# Fitting a minibinder to a Streptomyces SMI1/KNR4 family protein

This site on a Streptomyces SMI1/KNR4 family protein poses a mixed chemical problem: acidic and basic side chains lie among aromatic rings and exposed loop backbone, and a 64-residue minibinder must accommodate them together. All structures and outcomes here are computed predictions, so real binding may differ.

Target sequence: MSDTIDRLTRIVPPPGSPTGKDGSSHRQDLGFSLPEDYERLVEIYGGSRWDDYLYILEPGCPNSHYDMVTWEREQSEILEEDWQFEEKPAQLRPKGSRLVPWATTDNGEVLFWLLLPGQAPEDWTVMIREARGEGWEHFRMGCVDFLVAALTGEVRSEILSSRFPLAEHRVEPLSIPHAPARNLSHRTRP

Starting binder: DEEEELEEYYLRKFLRQMARQNGVPIEELERVLESGGFDPAAILDEEEWERLVAFLHEYLRRRR

Computed backbone of the complex, before any changes:
């Protein structure tokens, strides 16, 4: 069968430096297993920025601003606080439903998996939370299916920026920002 | 007045996410927006919102 991750790599070729690391220990930090499509996405691309806009989180990301373990904890706390002021989306109505973040954007949107009770990770679907507003979207597909569909225009989110995706797709690793020039303490200024 | 409070709540939600994403205090982002002439209670249309977002991205890019 044609693998959606294979389609993704043809649309947006991976960077030339594979991560090489096995991050499978994240289960103990999170307390649950992750979908296979996501694990392949992170194995191939790592935590990464797509089309200058969408950021894929990585468990234990070297850039700590995009560490999925931290994000999961913090988003759970944020949502619990926000439910005091906002209605939950209807998709969370089943008892035991959860949201787990897998991506974020330059506009503060957060992309979650929707975990319904009893679902295996392979069956989790995508939800998107509006940053400025109370809007939610639900896409009945896995995260790599969603990423491919968004990049190709097969789906269009009303919440994500109208400038996403780009006409020419880019992916970049989430590296630690370059350090300020520390030796510039000796620089001469005009 | 109640609409302005809701808009301030939504702006603060957005700033909270940006602050966490970039490791900066939310109060810093609030000051930056003020210095750029953005009113925290303003009701912004889509284009004005995009300009606010672009302004913050430029600040955050240079801050790094």
């Amino acid at each position: 069968m044609s693998d959606t991750i294979d389609r993704l790599t043809r649309i947006v070729p991976p960077p030339g430096s594979p991560t090489g690391k096995d991050g499978s220990s994240h289960r103990q930090d999170l307390g649950f297993s992750l979908p296979e499509d996501y694990e392949r996405l992170v194995e191939i691309y790592g935590g990464s920025r797509w089309d200058d806009y969408l950021y894929i989180l990585e468990p234990g990301c070297p850039n700590s601003h995009y560490d999925m373990v931290t994000w999961e904890r913090e988003q759970s706390e944020i949502l619990e606080e926000d439910w005091q002021f906002e209605e939950k989306p209807a998709q969370l109505r089943p008892k035991g439903s959860r949201l787990v973040p897998w991506a974020t954007t330059d506009n503060g949107e957060v992309l979650f998996w929707l975990l319904l009770p009893g679902q295996a990770p392979e069956d989790w679907t995508v939800m998107i939370r509006e940053a400025r507003g109370e809007g939610w979207e639900h896409f009945r597909m896995g995260c790599v299916d969603f990423l491919v569909a968004a990049l190709t225009g097969e789906v269009r989110s009303e919440i994500l920026s109208s400038r996403f995706p780009l006409a020419e797709h880019r992916v970049e690793p989430l590296s630690i920002p370059h350090a300020p020039a520390r030796n510039l303490s000796h620089r001469t200024r005009p | 007045d109640e609409e302005e409070e809701l808009e301030e709540y939504y702006l603060r939600k957005f700033l909270r996410q940006m602050a966490r994403q970039n490791g900066v205090p939310i109060e810093e982002l609030e000051r930056v927006l003020e210095s750029g002439g953005f009113d925290p209670a303003a009701i912004l249309d889509e284009e004005e919102w995009e300009r606010l977002v672009a302004f913050l991205h430029e600040y955050l890019r240079r801050r790094r």

Residues belong to the binder unless marked as the target's.

## Trial 1

Loop residue L44 grazes target R132, while H57 in helix 3 hydrogen-bonds to the backbone of target D106. Should I expect L to A at position 44 and H to Y at position 57 to leave binding intact, or change it?

Prediction: Change it, much for the worse. A44 loses contact, and Y57 rests against target D106 without the hydrogen bond. Either loss could matter. The starting design stays.

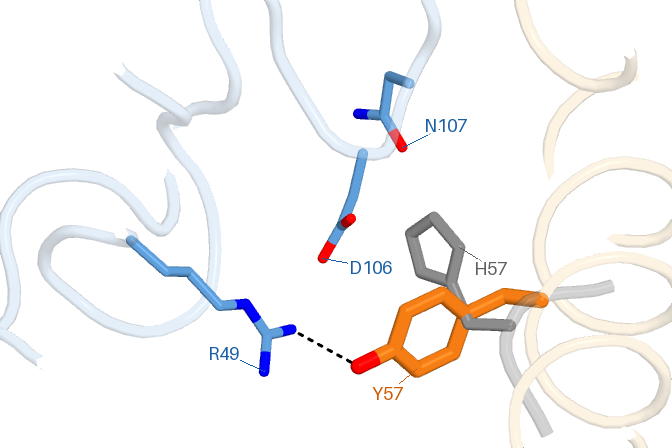
H to Y at position 57 near target D106 and N107, with the old side chain gray, the new one orange and target residues blue. These views use one predicted model apiece and draw its polar contacts as dashes; the text goes by what most predictions agree on, which may be fewer bonds.

## Trial 2

In helix 1, Y9 hydrogen-bonds to target E86, F14 touches target N107, and Q21 meets target W71, T104 and T105. Statement: Y to H at position 9, F to W at position 14 and Q to M at position 21 would impair predicted recognition. True?

Prediction: True, so all are dropped. Yet H9 adds target D82 and F85, W14 bonds to target N107's backbone, and M21 adds target Y55 and Y66. These contacts do not explain the decline.

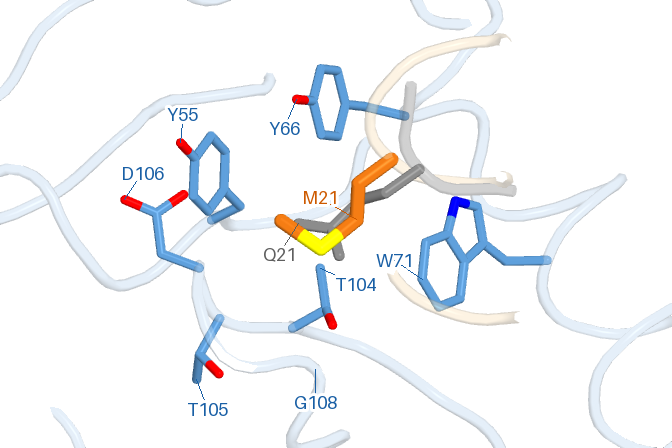
Q to M at position 21 near target Y55, Y66 and W71.

## Trial 3

Q17 in helix 1 hydrogen-bonds to target Q75; Q21 and H57 bond to the target backbone at T105 and D106, respectively. Which direction does predicted affinity move with Q to V at position 17, Q to M at position 21 and H to Y at position 57?

Prediction: Upward, and all are carried forward. The binder shifts: V17 touches target G108, M21 nestles among target Y55, Y66 and W71, and Y57 bonds to target D106. Nonpolar side chains plausibly suit this aromatic patch, though no mutation can take sole credit.

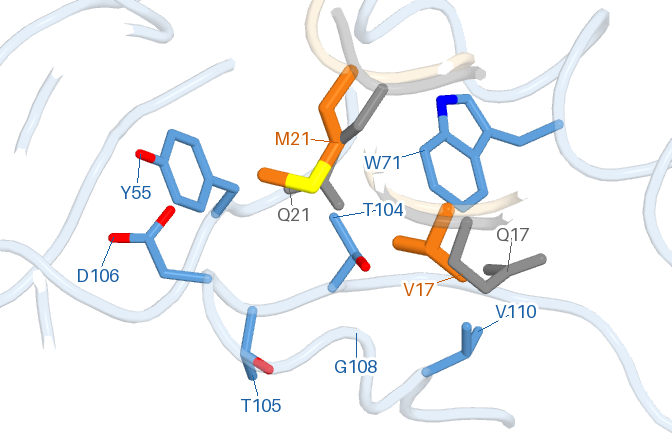
Q to M at position 21 and Q to V at position 17 near target Y55, W71 and G108.

## Trial 4

Y9 now contacts target D82, F85 and E86, while N22, also in helix 1, brushes target H65. True or false: with Y to H at position 9 and N to H at position 22, predicted binding falls below that of the best design so far.

Prediction: False; it improves, and both are kept. Each histidine retains its predecessor's neighbors, and R16 gains a salt bridge to target E81, so the benefit may be indirect.

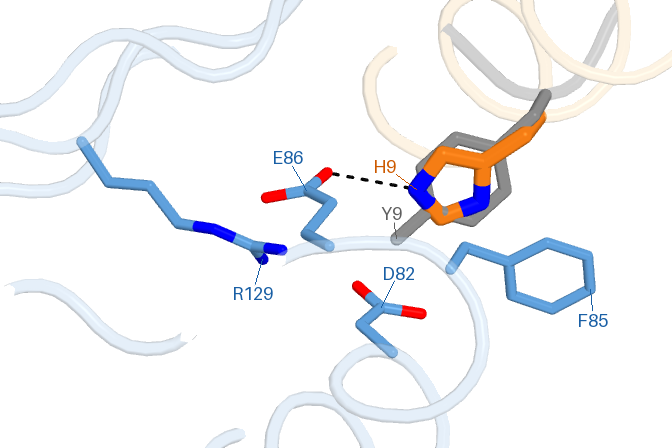
Y to H at position 9 near target D82, F85 and E86.

## Trial 5

K13 in helix 1 pairs with target E86 and bonds to target loop backbone; F14 lies against target N107 and G108. Do K to R at position 13 and F to W at position 14 strengthen or weaken the modelled complex?

Prediction: Neither, so both are dropped. The binder shifts, and W14 bonds to target N107's backbone. R13 gains a salt bridge to target D82 as R16 loses its own, perhaps an even exchange.

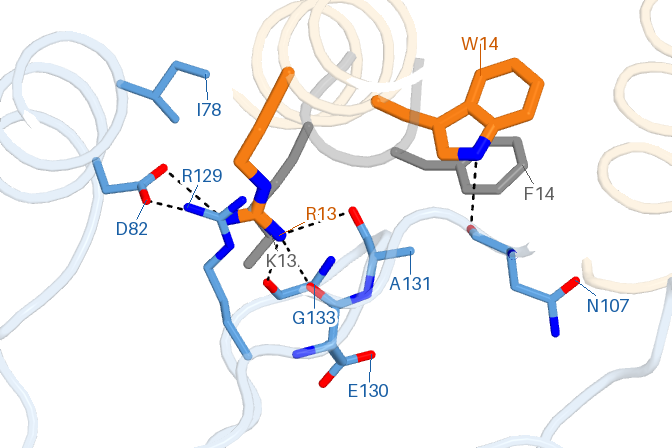
K to R at position 13 and F to W at position 14 near target D82 and N107.

## Trial 6

E2 in helix 1 has no lasting target contact, and K13 still pairs with target E86. Should I expect E to A at position 2 and K to R at position 13 to leave binding intact, or change it?

Prediction: Change it, for the better; both are kept. R13 spans target D82 and E86, touches target I78 and preserves the backbone bonds. Arginine's broad charged group may suit this site, but the same contacts bring no gain in trial 5, so retaining F14 or removing E2's charge may also matter.

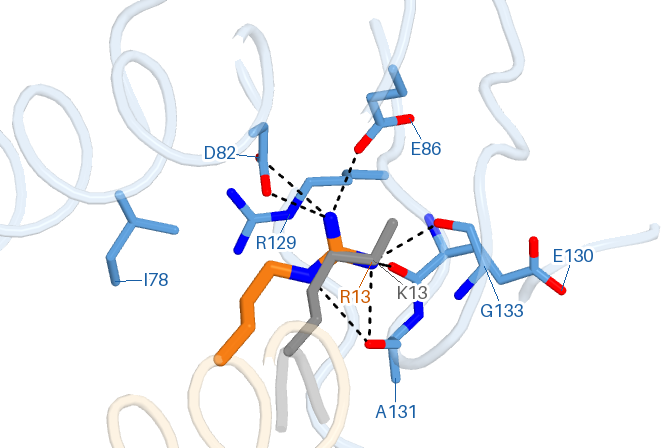
K to R at position 13 near target I78, D82 and E86.

## Trial 7

Y10 in helix 1 lies against target R132 and G133; loop residues D39 and R64 lack steady target partners. Statement: Y to L at position 10, D to P at position 39 and R to A at position 64 would impair predicted recognition. True?

Prediction: True, and none is kept. L10 reaches only target G133. Losing the ring against target R132 may be the cost, although proline could also strain the binder's loop.

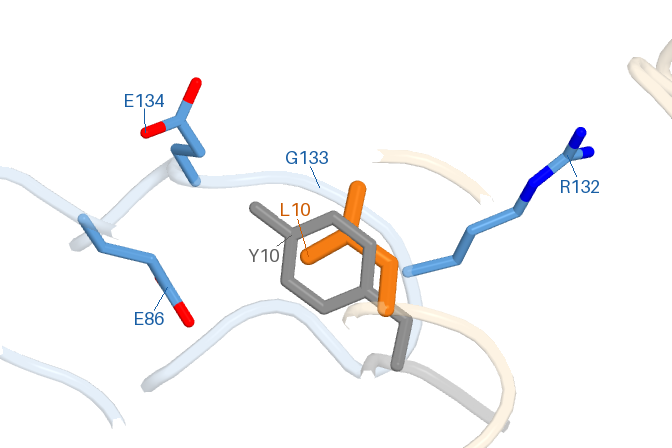
Y to L at position 10 near target R132 and G133.

## Trial 8

In helix 1, E7 forms a salt bridge with target R132, and R16 with target E81. Which direction does predicted affinity move with E to D at position 7 and R to E at position 16?

Prediction: Downward, so both are discarded. The shorter D7 loses its partner, and E16 places negative charge beside target E81 and D82. Lost attraction and added repulsion probably contribute.

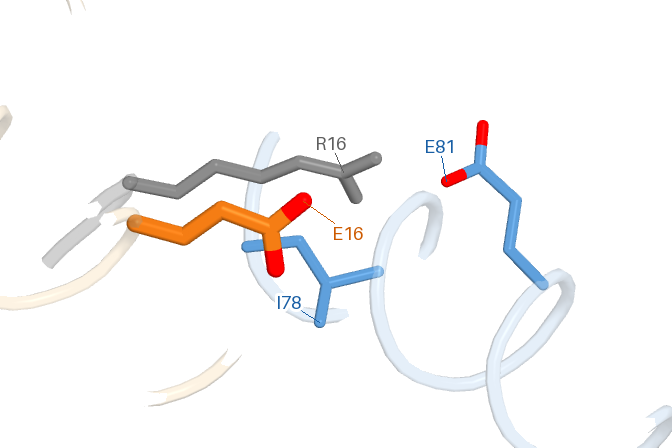
R to E at position 16 near target I78 and E81.

## Trial 9

F14 touches target N107 and G108, while L56 in helix 3 has no stable target contact. True or false: with F to W at position 14 and L to I at position 56, predicted binding falls below that of the best design so far.

Prediction: False; it binds about as well, and neither is adopted. W14 trades packing for a hydrogen bond to target N107's backbone, possibly of similar value.

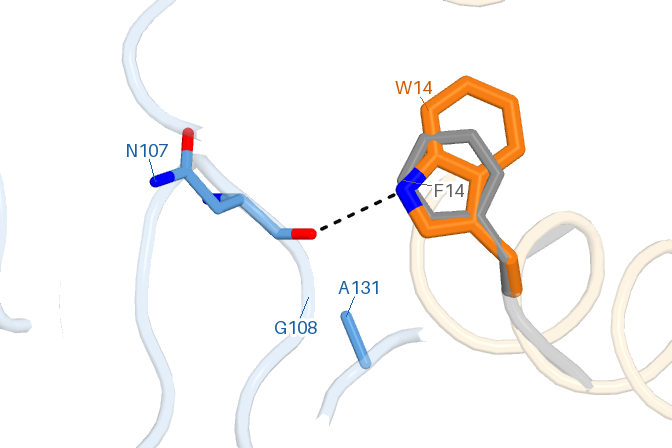
F to W at position 14 near target N107, G108 and A131.

## Trial 10

Neither A19 in helix 1 nor E34 in helix 2 consistently touches the target. Do A to G at position 19 and E to A at position 34 strengthen or weaken the modelled complex?

Prediction: They do neither, probably because both positions remain outside the interface. The best design so far stands.

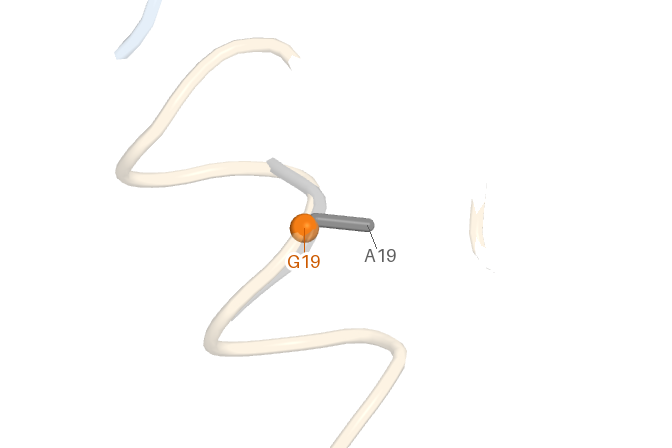
A to G at position 19, with no target residue close enough to draw.

## Trial 11

V17 touches target W71 and G108, and Y57 contacts target D106 and P180. Should I expect V to I at position 17 and Y to Q at position 57 to leave binding intact, or change it?

Prediction: Leave it essentially intact; neither is retained. I17 keeps valine's contacts. Q57 still bonds to target D106's backbone and adds a bond to target N107, perhaps offsetting lost ring packing.

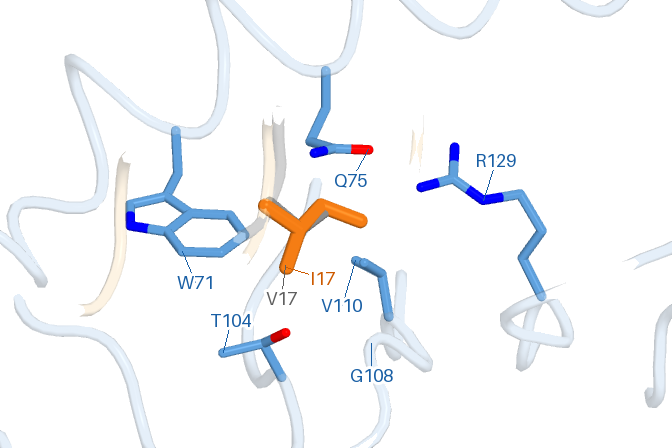
V to I at position 17 near target W71 and G108.

## Trial 12

V17 sits against target W71 and G108; R20 in helix 1 touches target H65, T70 and W71 and pairs with target E74. Statement: V to N at position 17 and R to Y at position 20 would impair predicted recognition. True?

Prediction: True, severely, and both are dropped. N17 hydrogen-bonds to target Q75, while Y20 stays against target T70 and W71 without the salt bridge. The missing charge, the added polarity at position 17, or both may be responsible.

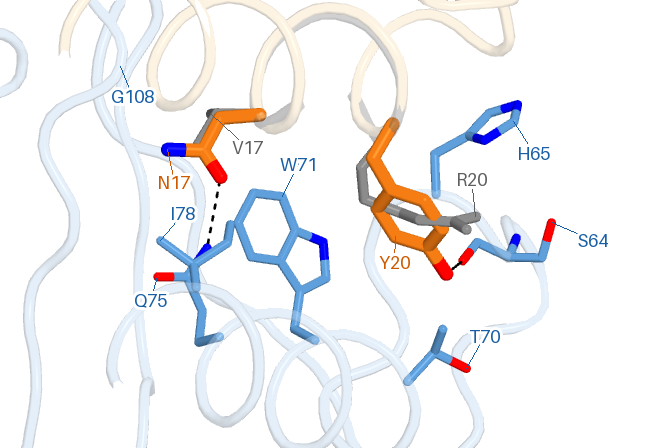
R to Y at position 20 and V to N at position 17 near target H65, W71 and Q75.

## Trial 13

L6 in helix 1 leans on target F85, and E46 in helix 3 on target R187. Which direction does predicted affinity move with L to D at position 6 and E to V at position 46?

Prediction: Downward, so neither is kept. Both positions lose their target contacts. Aspartate is probably a poor partner for an aromatic ring, and valine may lack the reach of glutamate.

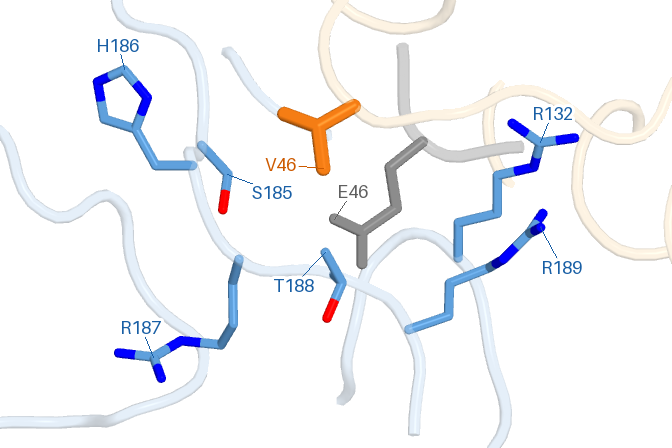
E to V at position 46 near target R132 and R187.

## Trial 14

R13 bridges target D82 and E86, F14 touches target N107 and G108, and H22 now meets target P180. True or false: with R to W at position 13, F to Y at position 14 and H to F at position 22, predicted binding falls below that of the best design so far.

Prediction: True, far below, and all are discarded. Y14 retains target N107, and F22 target P180. W13 finds nonpolar contacts with target L79 and V110 but forfeits arginine's salt bridges and backbone network, a likely cause that this trial cannot isolate.

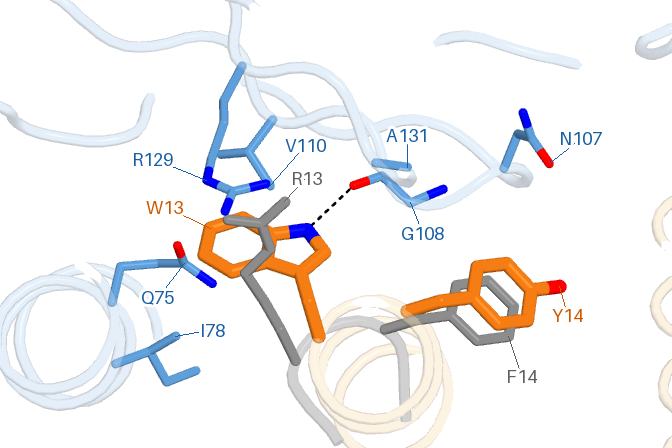
R to W at position 13 and F to Y at position 14 near target I78, N107 and V110.

## Trial 15

Loop residue D45 grazes target R132, E46 touches target R187, and L60 in helix 3 brushes target P180. Do D to E at position 45, E to N at position 46 and L to Y at position 60 strengthen or weaken the modelled complex?

Prediction: They weaken it and are dropped. E45's backbone and N46 bond to target R132, while Y60 has no steady partner. E7 loses its salt bridge and F14 its packing, suggesting that the new bonds come at helix 1's expense.

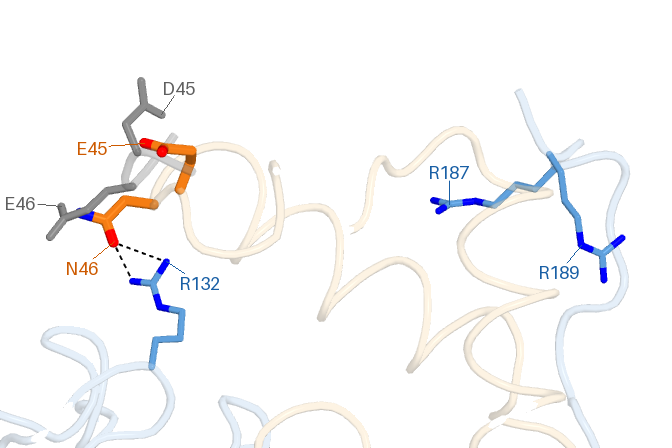
E to N at position 46 and D to E at position 45 near target R132 and R187.

## What the target wants

The overall best design comes from trial 6, includes the mutations from trials 3 and 4, and is predicted to bind far better than the start, with a confidently modelled interface.

Final binder: DAEEELEEHYLRRFLRVMARMHGVPIEELERVLESGGFDPAAILDEEEWERLVAFLYEYLRRRR

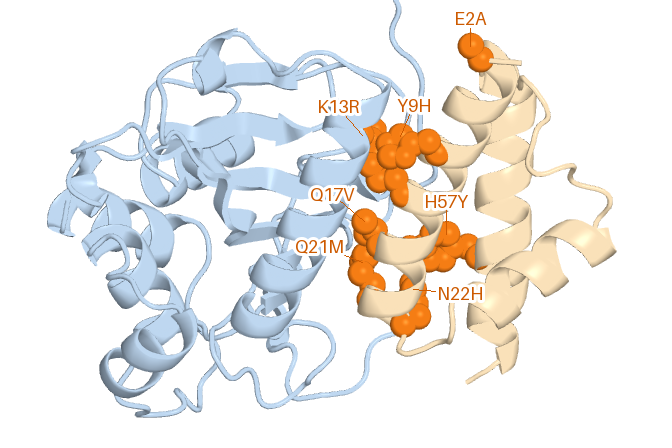
The final complex, with the target pale blue, the binder pale orange and side chains that differ from the start as orange spheres.

The predictions favor an interface carried mainly by helix 1. Arginines at positions 13, 16 and 20 face the target's acidic E74, E81, D82 and E86, while E7 reaches target R132. Nonpolar side chains meet target rings: L6 at target F85, and valine or isoleucine at position 17 with M21 around target W71. Histidine suits position 9, tyrosine position 10, and phenylalanine position 14. In helix 3, tyrosine or glutamine at position 57 can bond to target D106's backbone.

Because the mutations come in groups, these preferences are inferences. The predictions favor avoiding aromatic or acidic replacements for those arginines, a shorter acid at position 7, polar residues at positions 6 and 17, and changes that draw target R132 away from helix 1.